Engineer: The target is a DUF1871 domain-containing protein from Paenibacillus: MDKNLNEIKEIINEWNPIKIEPLLDDEYTVEVQLINDYLQKHEDITFSDLGEKINDIFDNKFKGYFIKTEESFYIAKKILKTK

The starting nanobody is: QVQLVESGGGSVQAGGSLRLSCAASGVTLRNYITGWFRQAPGKQREFVAAITGIADPTYYADSVKGRFTITRDNAKNTMYLQMDSLKPEDTAVYYCNALGRRGSRDNPNYWGQGTQVTVSS

In silico complex, binder last:
Amino acid sequence: MDKNLNEIKEIINEWNPIKIEPLLDDEYTVEVQLINDYLQKHEDITFSDLGEKINDIFDNKFKGYFIKTEESFYIAKKILKTK
Amino acid sequence: QVQLVESGGGSVQAGGSLRLSCAASGVTLRNYITGWFRQAPGKQREFVAAITGIADPTYYADSVKGRFTITRDNAKNTMYLQMDSLKPEDTAVYYCNALGRRGSRDNPNYWGQGTQVTVSS
């Protein structure tokens, strides 16, 4: 796994917005890949744009179990600090 | 073949209680993200409650918090929704759902056929 992917994975797994227990290391692999792909396509992204994308990724995947909140913008800030 | 079968719906006066059941076959519910949704006439289906793990973290929509309780009996592979202090606004068809965890871009998403709950004032 790319070092950037691994850092994104660690941030997303720590967040665990669906509160899955037990949480497996690969639980959010698809979401992490989608976030990374979006970052590679959008060089000067703001945390606001990334946060909205994170909300959309999780809302689409988790079919109403995910509630869009301000937490995704905080998560976006963490991800952007890592590069 | 996967089946989710809801039961326990009916008519009740405001302030009353009902208990919904969702019996599952073809899947083991504790391995899924599971929950209840509801759809009132002319409205979109909305989230009610979920169980997302073996150790039982539960969520509730704000509109039902404190009045509804979701539980799961793993030995019977059955999920329940205890609905207390019912209001006319709770009138809807209630659906159970099981959503596959991790793996693919499109996890299996199973719905029951629904059970009607009618709360009269």
């Amino acid at each position: 796994m790319d070092k950037n992917l691994n850092e994104i994975k660690e941030i997303i797994n720590e967040w665990n917005p669906i509160k899955i227990e037990p949480l497996l290391d690969d639980e959010y692999t698809v979401e992490v890949q989608l976030i990374n792909d979006y970052l590679q396509k959008h060089e000067d992204i703001t945390f606001s744009d990334l946060g909205e994308k994170i909300n959309d990724i999780f809302d689409n995947k988790f079919k109403g179990y995910f509630i869009k909140t301000e937490e995704s913008f905080y998560i976006a800030k963490k991800i952007l600090k890592t590069k | 073949q996967v089946q989710l079968v809801e039961s326990g719906g009916g008519s009740v006066q405001a302030g009353g209680s009902l208990r919904l059941s969702c019996a599952a076959s073809g899947v083991t519910l504790r391995n899924y993200i599971t929950g209840w949704f509801r759809q009132a006439p002319g409205k979109q289906r909305e989230f009610v409650a979920a169980i997302t793990g073996i150790a039982d973290p539960t969520y509730y929509a704000d509109s039902v918090k404190g009045r509804f309780t979701i539980t799961r009996d793993n030995a019977k592979n059955t999920m329940y929704l205890q609905m207390d202090s019912l209001k006319p606004e709770d009138t809807a068809v209630y659906y159970c759902n099981a959503l596959g965890r991790r793996g693919s871009r499109d996890n299996p998403n199973y719905w029951g056929q629904g059970t009607q709950v009618t709360v009269s004032s």

Analyst: Every structure and outcome here comes from a computer model's assessment of the interface, with nothing measured in a lab.

Engineer: Numbering sequentially along each chain, what does swapping the binder's Y to V at position 59, in CDR2, do?

Analyst: It is predicted to be tolerated, without gain, so the starting design remains the current lead. Tyrosine lies against target I18 and K19 and hydrogen-bonds to the I18 backbone. Valine keeps only the K19 contact, suggesting the others are dispensable here.

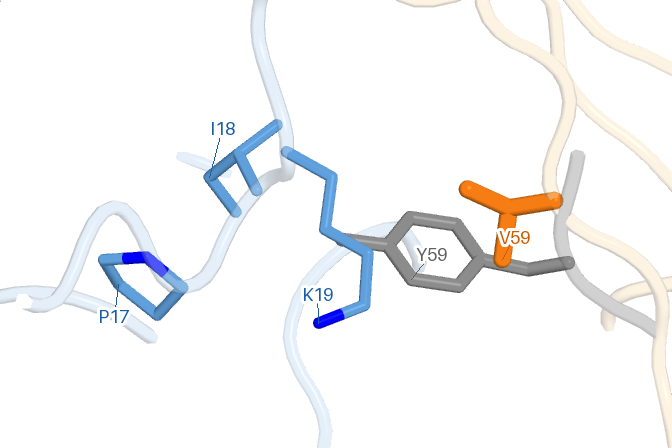
Y to V at position 59, old side chain gray and new orange, with target P17, I18 and K19 in blue. The close-ups each come from a single predicted structure, whose polar contacts are dashed; the text goes by what most predictions agree on, which may be fewer bonds.

Engineer: And N to D at position 109, in CDR3?

Analyst: The prediction is level, so the swap is dropped. Both residues merely graze target K63, and the added negative charge forms no salt bridge.

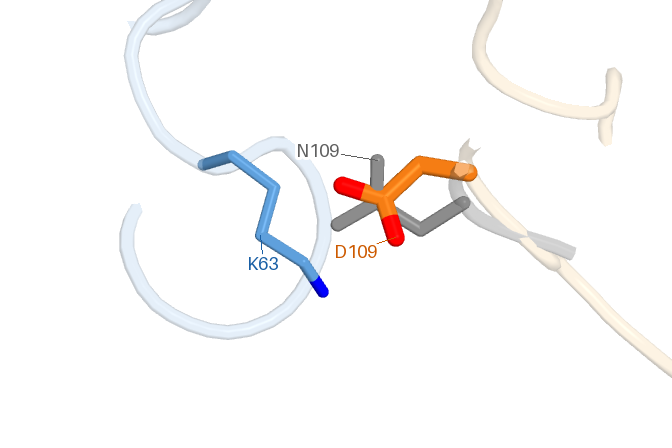
N to D at position 109, beside target K63.

Engineer: What about P to L at position 57 in CDR2, with S to H at position 104 in CDR3?

Analyst: The pair comes out behind in the prediction. Leucine rests on target K19, which proline only brushed, while histidine loses serine's faint contact with target V30 and K61. These small shifts don't explain the decline.

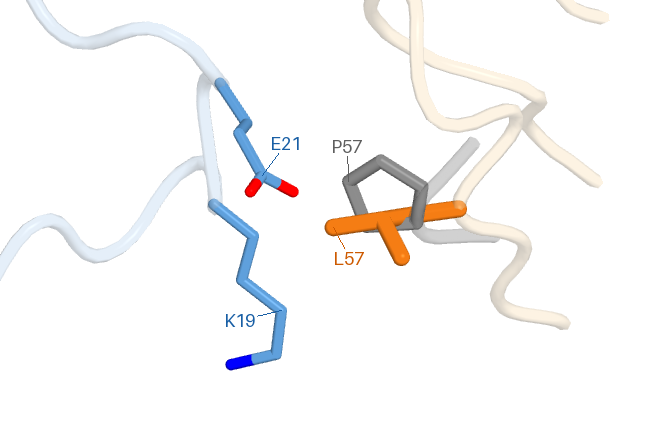
P to L at position 57, near target K19 and E21.

Engineer: Next is I to F at position 33 in CDR1, with G to V at position 103 in CDR3.

Analyst: That underperforms in silico. Phenylalanine keeps isoleucine's contacts with target F62 and Y65, adding I20 and a backbone hydrogen bond to Y65. Valine hardly reaches the target. Extra bulk or lost loop flexibility might outweigh the gains.

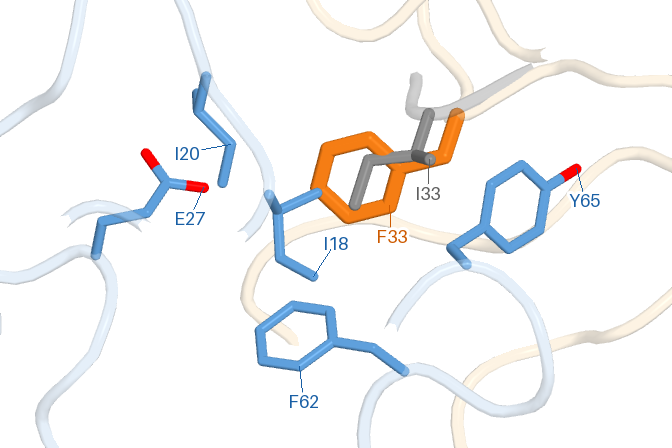
I to F at position 33, among target I20, F62 and Y65.

Engineer: How about T to G at position 52 in CDR2, with G to R at position 103?

Analyst: It trails the current lead in the prediction. Arginine gains a salt bridge to target D26, but glycine gives up threonine's hydrogen bonds to the target backbone at I18 and K19, which may matter more.

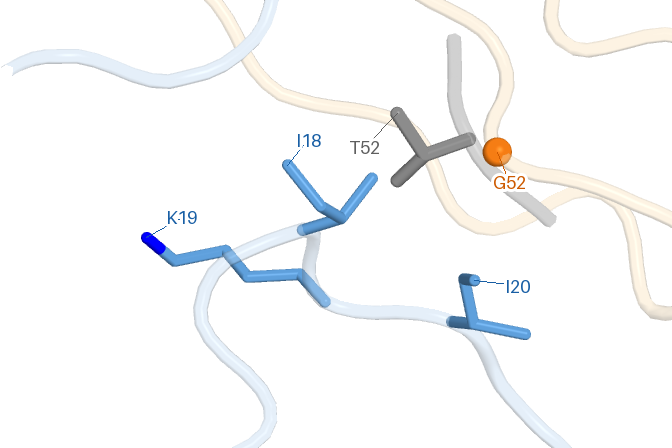
T to G at position 52, beside target I18, K19 and I20.

Engineer: And T to N at position 52, with R to G at position 102 in CDR3?

Analyst: This comes out ahead in the prediction and becomes the current lead. Asparagine hydrogen-bonds to the target's I18 backbone, and its main chain pairs with target E21. Glycine trades arginine's packing and salt bridge with target D26 for a backbone bond to target E27. Binder I33 also gains target I18 and I20. Neither swap can be credited alone.

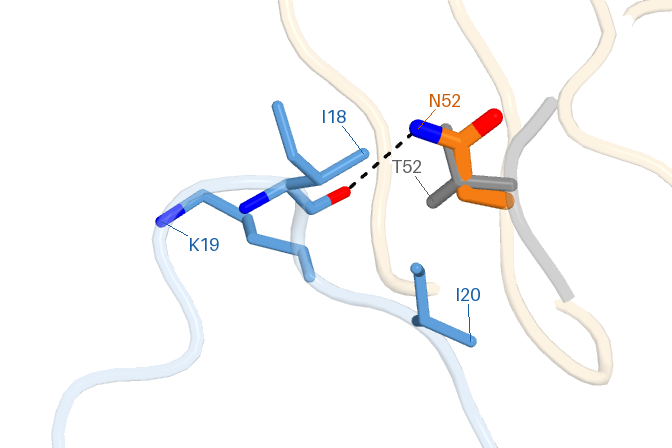
T to N at position 52, facing target I18, K19 and I20.

Engineer: From there, what about I to G at position 33, with G to S at position 103?

Analyst: They are predicted to be severely damaging. Isoleucine nestles among target I18, I20, F62 and Y65, and glycine probably leaves that hydrophobic patch uncovered. Serine's new hydrogen bond to target D26 apparently cannot compensate.

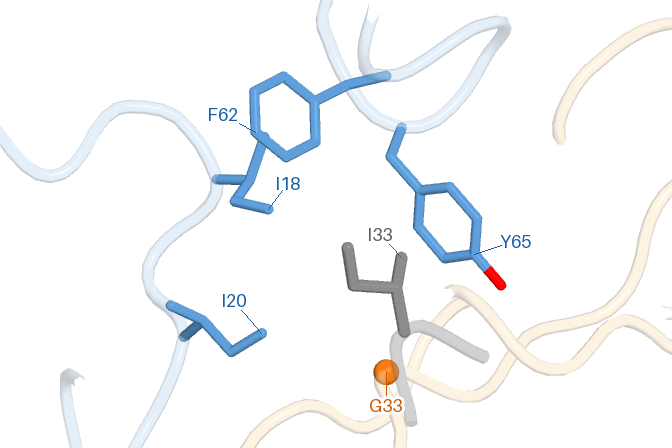
I to G at position 33, among target I18, I20, F62 and Y65.

Engineer: What about N to T at position 52, with R to Y at position 105 in CDR3?

Analyst: The combination outperforms in silico, and both swaps carry forward. The restored threonine bonds to the target backbone at K19 as well as I18, keeping the E21 pairing. Tyrosine settles on target V30, which arginine only skimmed in the previous lead. A ring plausibly suits that nonpolar spot, though either swap could drive the gain.

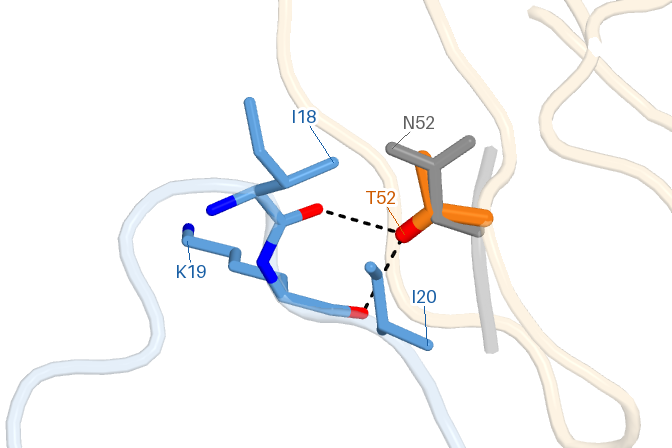
N to T at position 52, alongside target I18, K19 and I20.

Engineer: Then A to N at position 55 in CDR2, with N to G at position 109?

Analyst: That falls far behind in the prediction. Alanine's backbone bond to target E21 disappears, and neither new residue holds a steady contact. Binder framework residue F47 also loses target Y65 and I67, suggesting a wider shift.

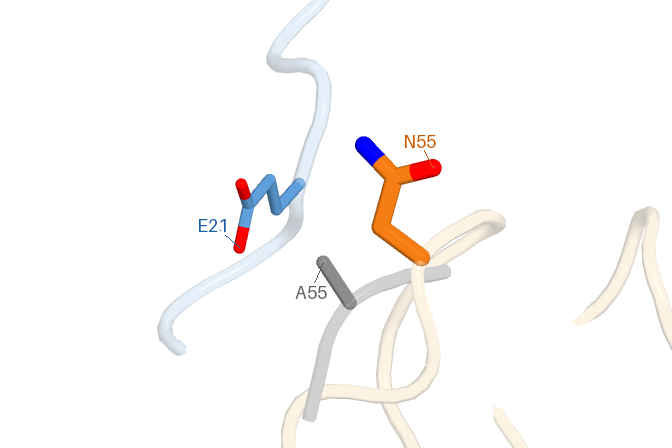
A to N at position 55, near target E21.

Engineer: How do G to D at position 53 in CDR2 and S to D at position 104 fare?

Analyst: They underperform badly in silico. Binder D104 keeps serine's backbone bond to target K61, but binder D53 presses a negative charge against target E21, which glycine scarcely met. Repulsion could explain why binder A55 and R101 lose their bonds to that glutamate.

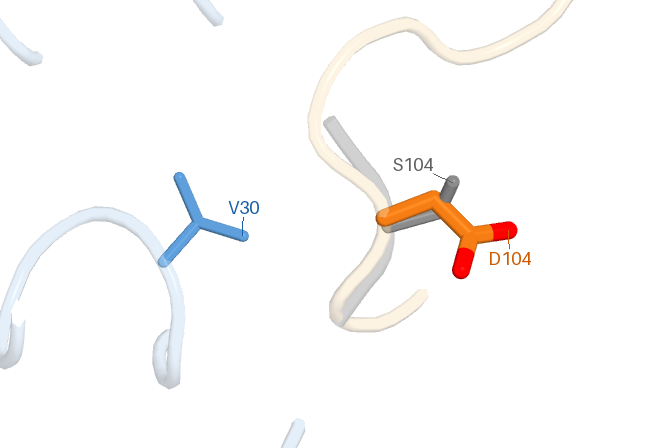
S to D at position 104, near target V30.

Engineer: What does N to W at position 97 in CDR3 do?

Analyst: The predicted damage is large. Asparagine packs against target Y65 and hydrogen-bonds to it through both backbone and side chain. With tryptophan, the model cannot place the binder reliably, perhaps because the big ring doesn't fit.

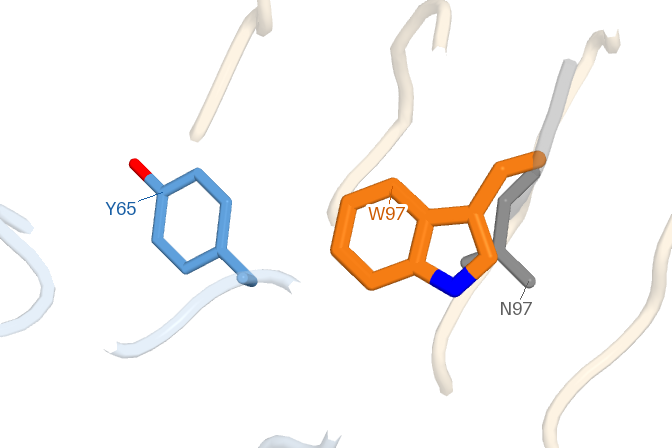
N to W at position 97, beside target Y65.

Engineer: And T to N at position 34 in CDR1, with I to Y at position 54 in CDR2?

Analyst: They are predicted to be neutral, so the current lead stands. Position 34 stays at the fringe of target Y65. Tyrosine loses isoleucine's packing on target P22 but keeps the main-chain bond with E21, which either side chain appears to allow.

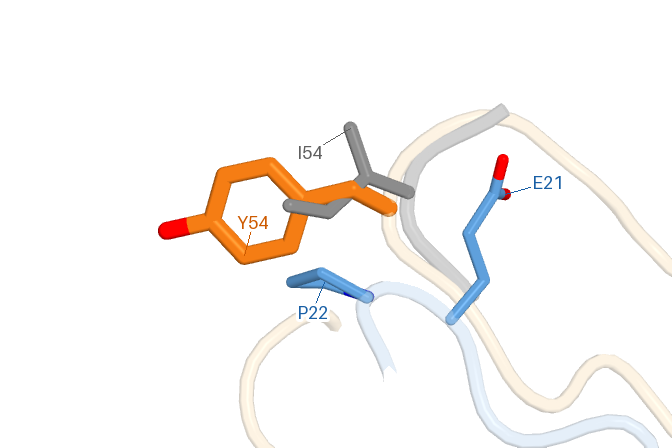
I to Y at position 54, by target E21 and P22.

Engineer: Next is R to H at position 101 in CDR3, with Y to R at position 105.

Analyst: This trial comes out behind in the prediction. Binder R101 touches target I20, bonds to the E21 and P22 backbone and forms a salt bridge with E27. Histidine, shorter and mostly uncharged, manages only packing and a hydrogen bond with E27. Position 105 still meets target V30, though its swap may contribute.

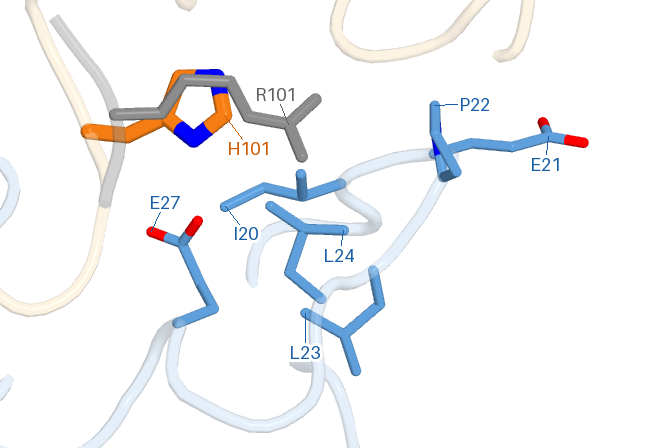
R to H at position 101, among target I20, E21, P22 and E27.

Engineer: What about P to N at position 57, with N to L at position 97?

Analyst: They are predicted to be very damaging, leaving no dependable binding geometry. In the current lead, proline rests on target K19 and E21. Leucine cannot make asparagine's side-chain hydrogen bond to target Y65, a possible cause that this pair doesn't isolate.

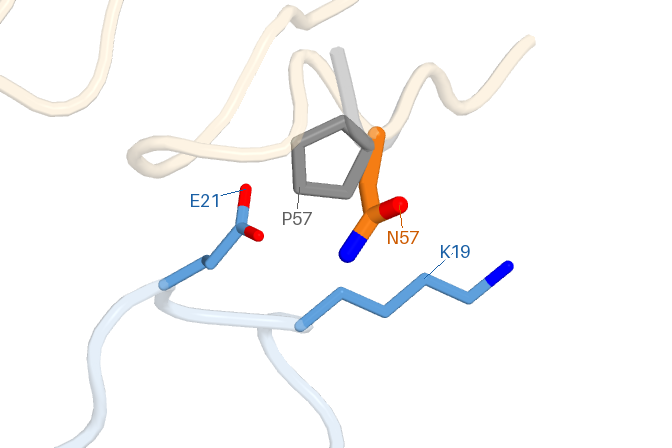
P to N at position 57, overlaid on the earlier pose near target K19 and E21.

Engineer: And T to I at position 52, with Y to P at position 105?

Analyst: In silico, that underperforms by a wide margin. Isoleucine lies against target I18 and I20 but loses all of threonine's hydrogen bonds to the target. Proline still contacts target V30, though it may constrain the loop.

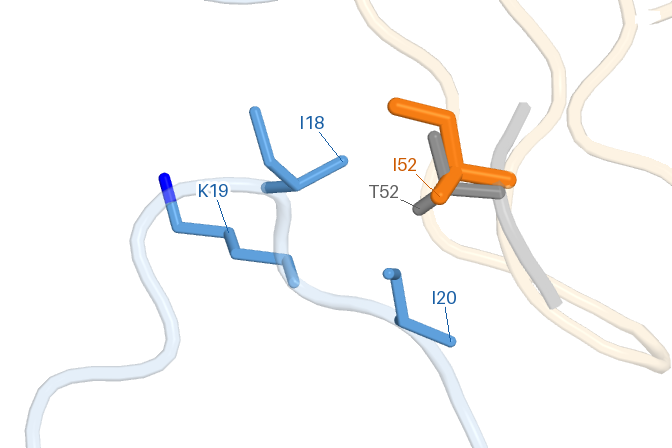
T to I at position 52, beside target I18, K19 and I20.

Engineer: How about Y to N at position 59, with N to T at position 97?

Analyst: The prediction puts it far behind, with the binder's placement uncertain. In the current lead, both original residues hydrogen-bond to target Y65, and the binder's tyrosine also leans on target I67. Shortening both may undermine that site.

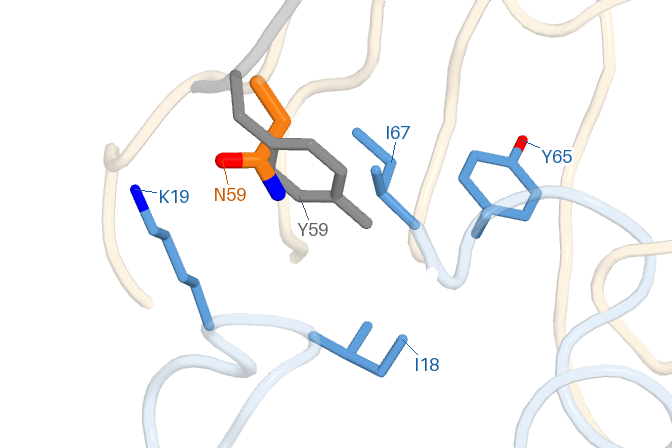
Y to N at position 59, overlaid on the earlier pose near target I18, K19, Y65 and I67.

Engineer: Then L to N at position 99 in CDR3, with S to R at position 104?

Analyst: Heavy damage is predicted. Leucine spans target F62, K63 and Y65, while asparagine keeps only Y65 and may be too polar for this patch. Arginine also loses serine's backbone bond to target K61, so either could be responsible.

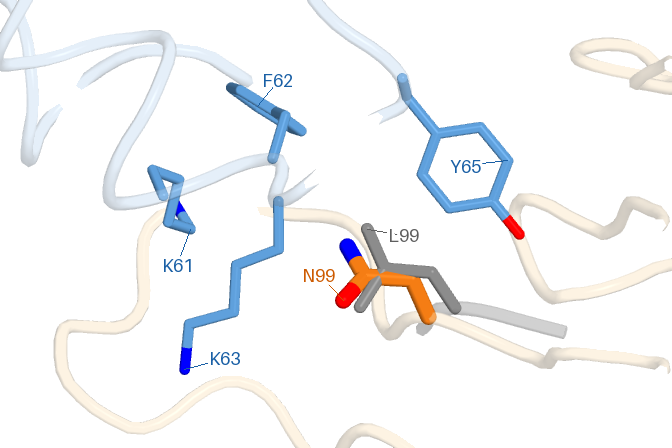
L to N at position 99, among target K61, F62, K63 and Y65.

Engineer: What does T to I at position 52 do alone?

Analyst: It lands far behind in the prediction. Hydrogen bonds to target I18, K19 and E21 give way to packing on I20. Isoleucine branches like threonine but is larger and lacks the hydroxyl, suggesting this stretch of backbone needs a compact polar partner.

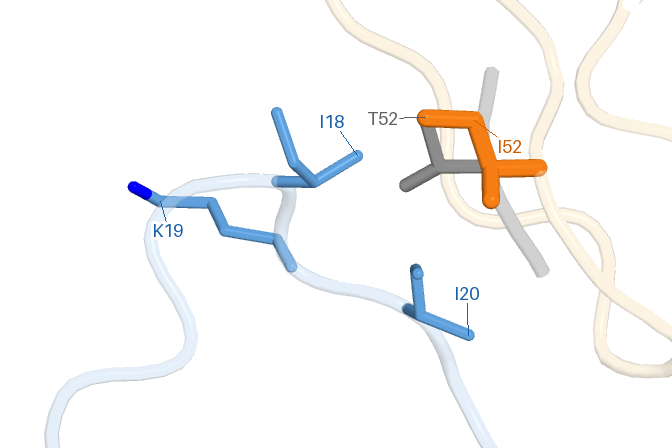
T to I at position 52, facing target I18, K19 and I20.

Engineer: And A to N at position 55 alone?

Analyst: It is predicted to be advantageous and becomes the current lead. Asparagine keeps alanine's backbone bond to target E21 and adds packing and a side-chain hydrogen bond there, a natural role for an amide. The earlier pair's loss therefore seems to depend on glycine at position 109, although that position's sparse contacts don't show why.

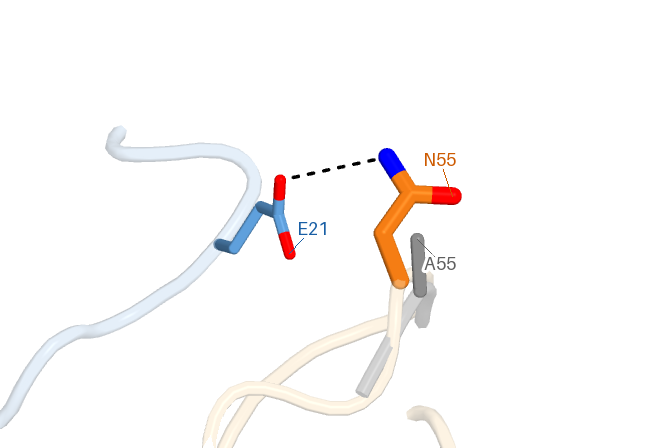
A to N at position 55, beside target E21.

Engineer: Which design is best overall?

Analyst: It carries A to N at position 55, R to G at position 102 and R to Y at position 105. It comes out far ahead of the start in the prediction, with a confidently modelled interface: QVQLVESGGGSVQAGGSLRLSCAASGVTLRNYITGWFRQAPGKQREFVAAITGINDPTYYADSVKGRFTITRDNAKNTMYLQMDSLKPEDTAVYYCNALGRGGSYDNPNYWGQGTQVTVSS

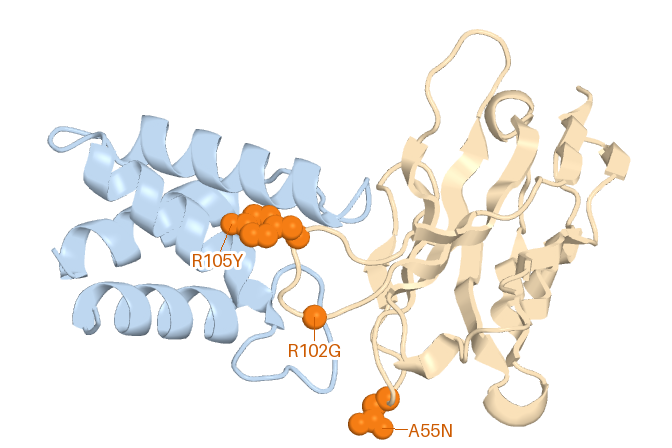
The final complex, with the target pale blue, the binder pale orange and side chains that differ from the start as orange spheres.

Engineer: What does this target want from a binder?

Analyst: The predictions favor surrounding target Y65 with the binder's hydrophobic I33, F37, F47 and L99, plus hydrogen-bonding N97. Along target I18 to P22, they favor compact polar side chains, binder T52 and N55, and main-chain pairing from position 54. Long, positive binder R101 complements target E27. Flexible G102 and aromatic Y105 complete the favored binder, though each arrived alongside another swap.

The predictions argue against bulk at position 97 and loss of hydrogen bonding at 52. Less directly, paired swaps caution against stripping hydrophobic side chains from 33 or 99, shortening 101, putting glycine at 109, or placing a negative charge beside target E21.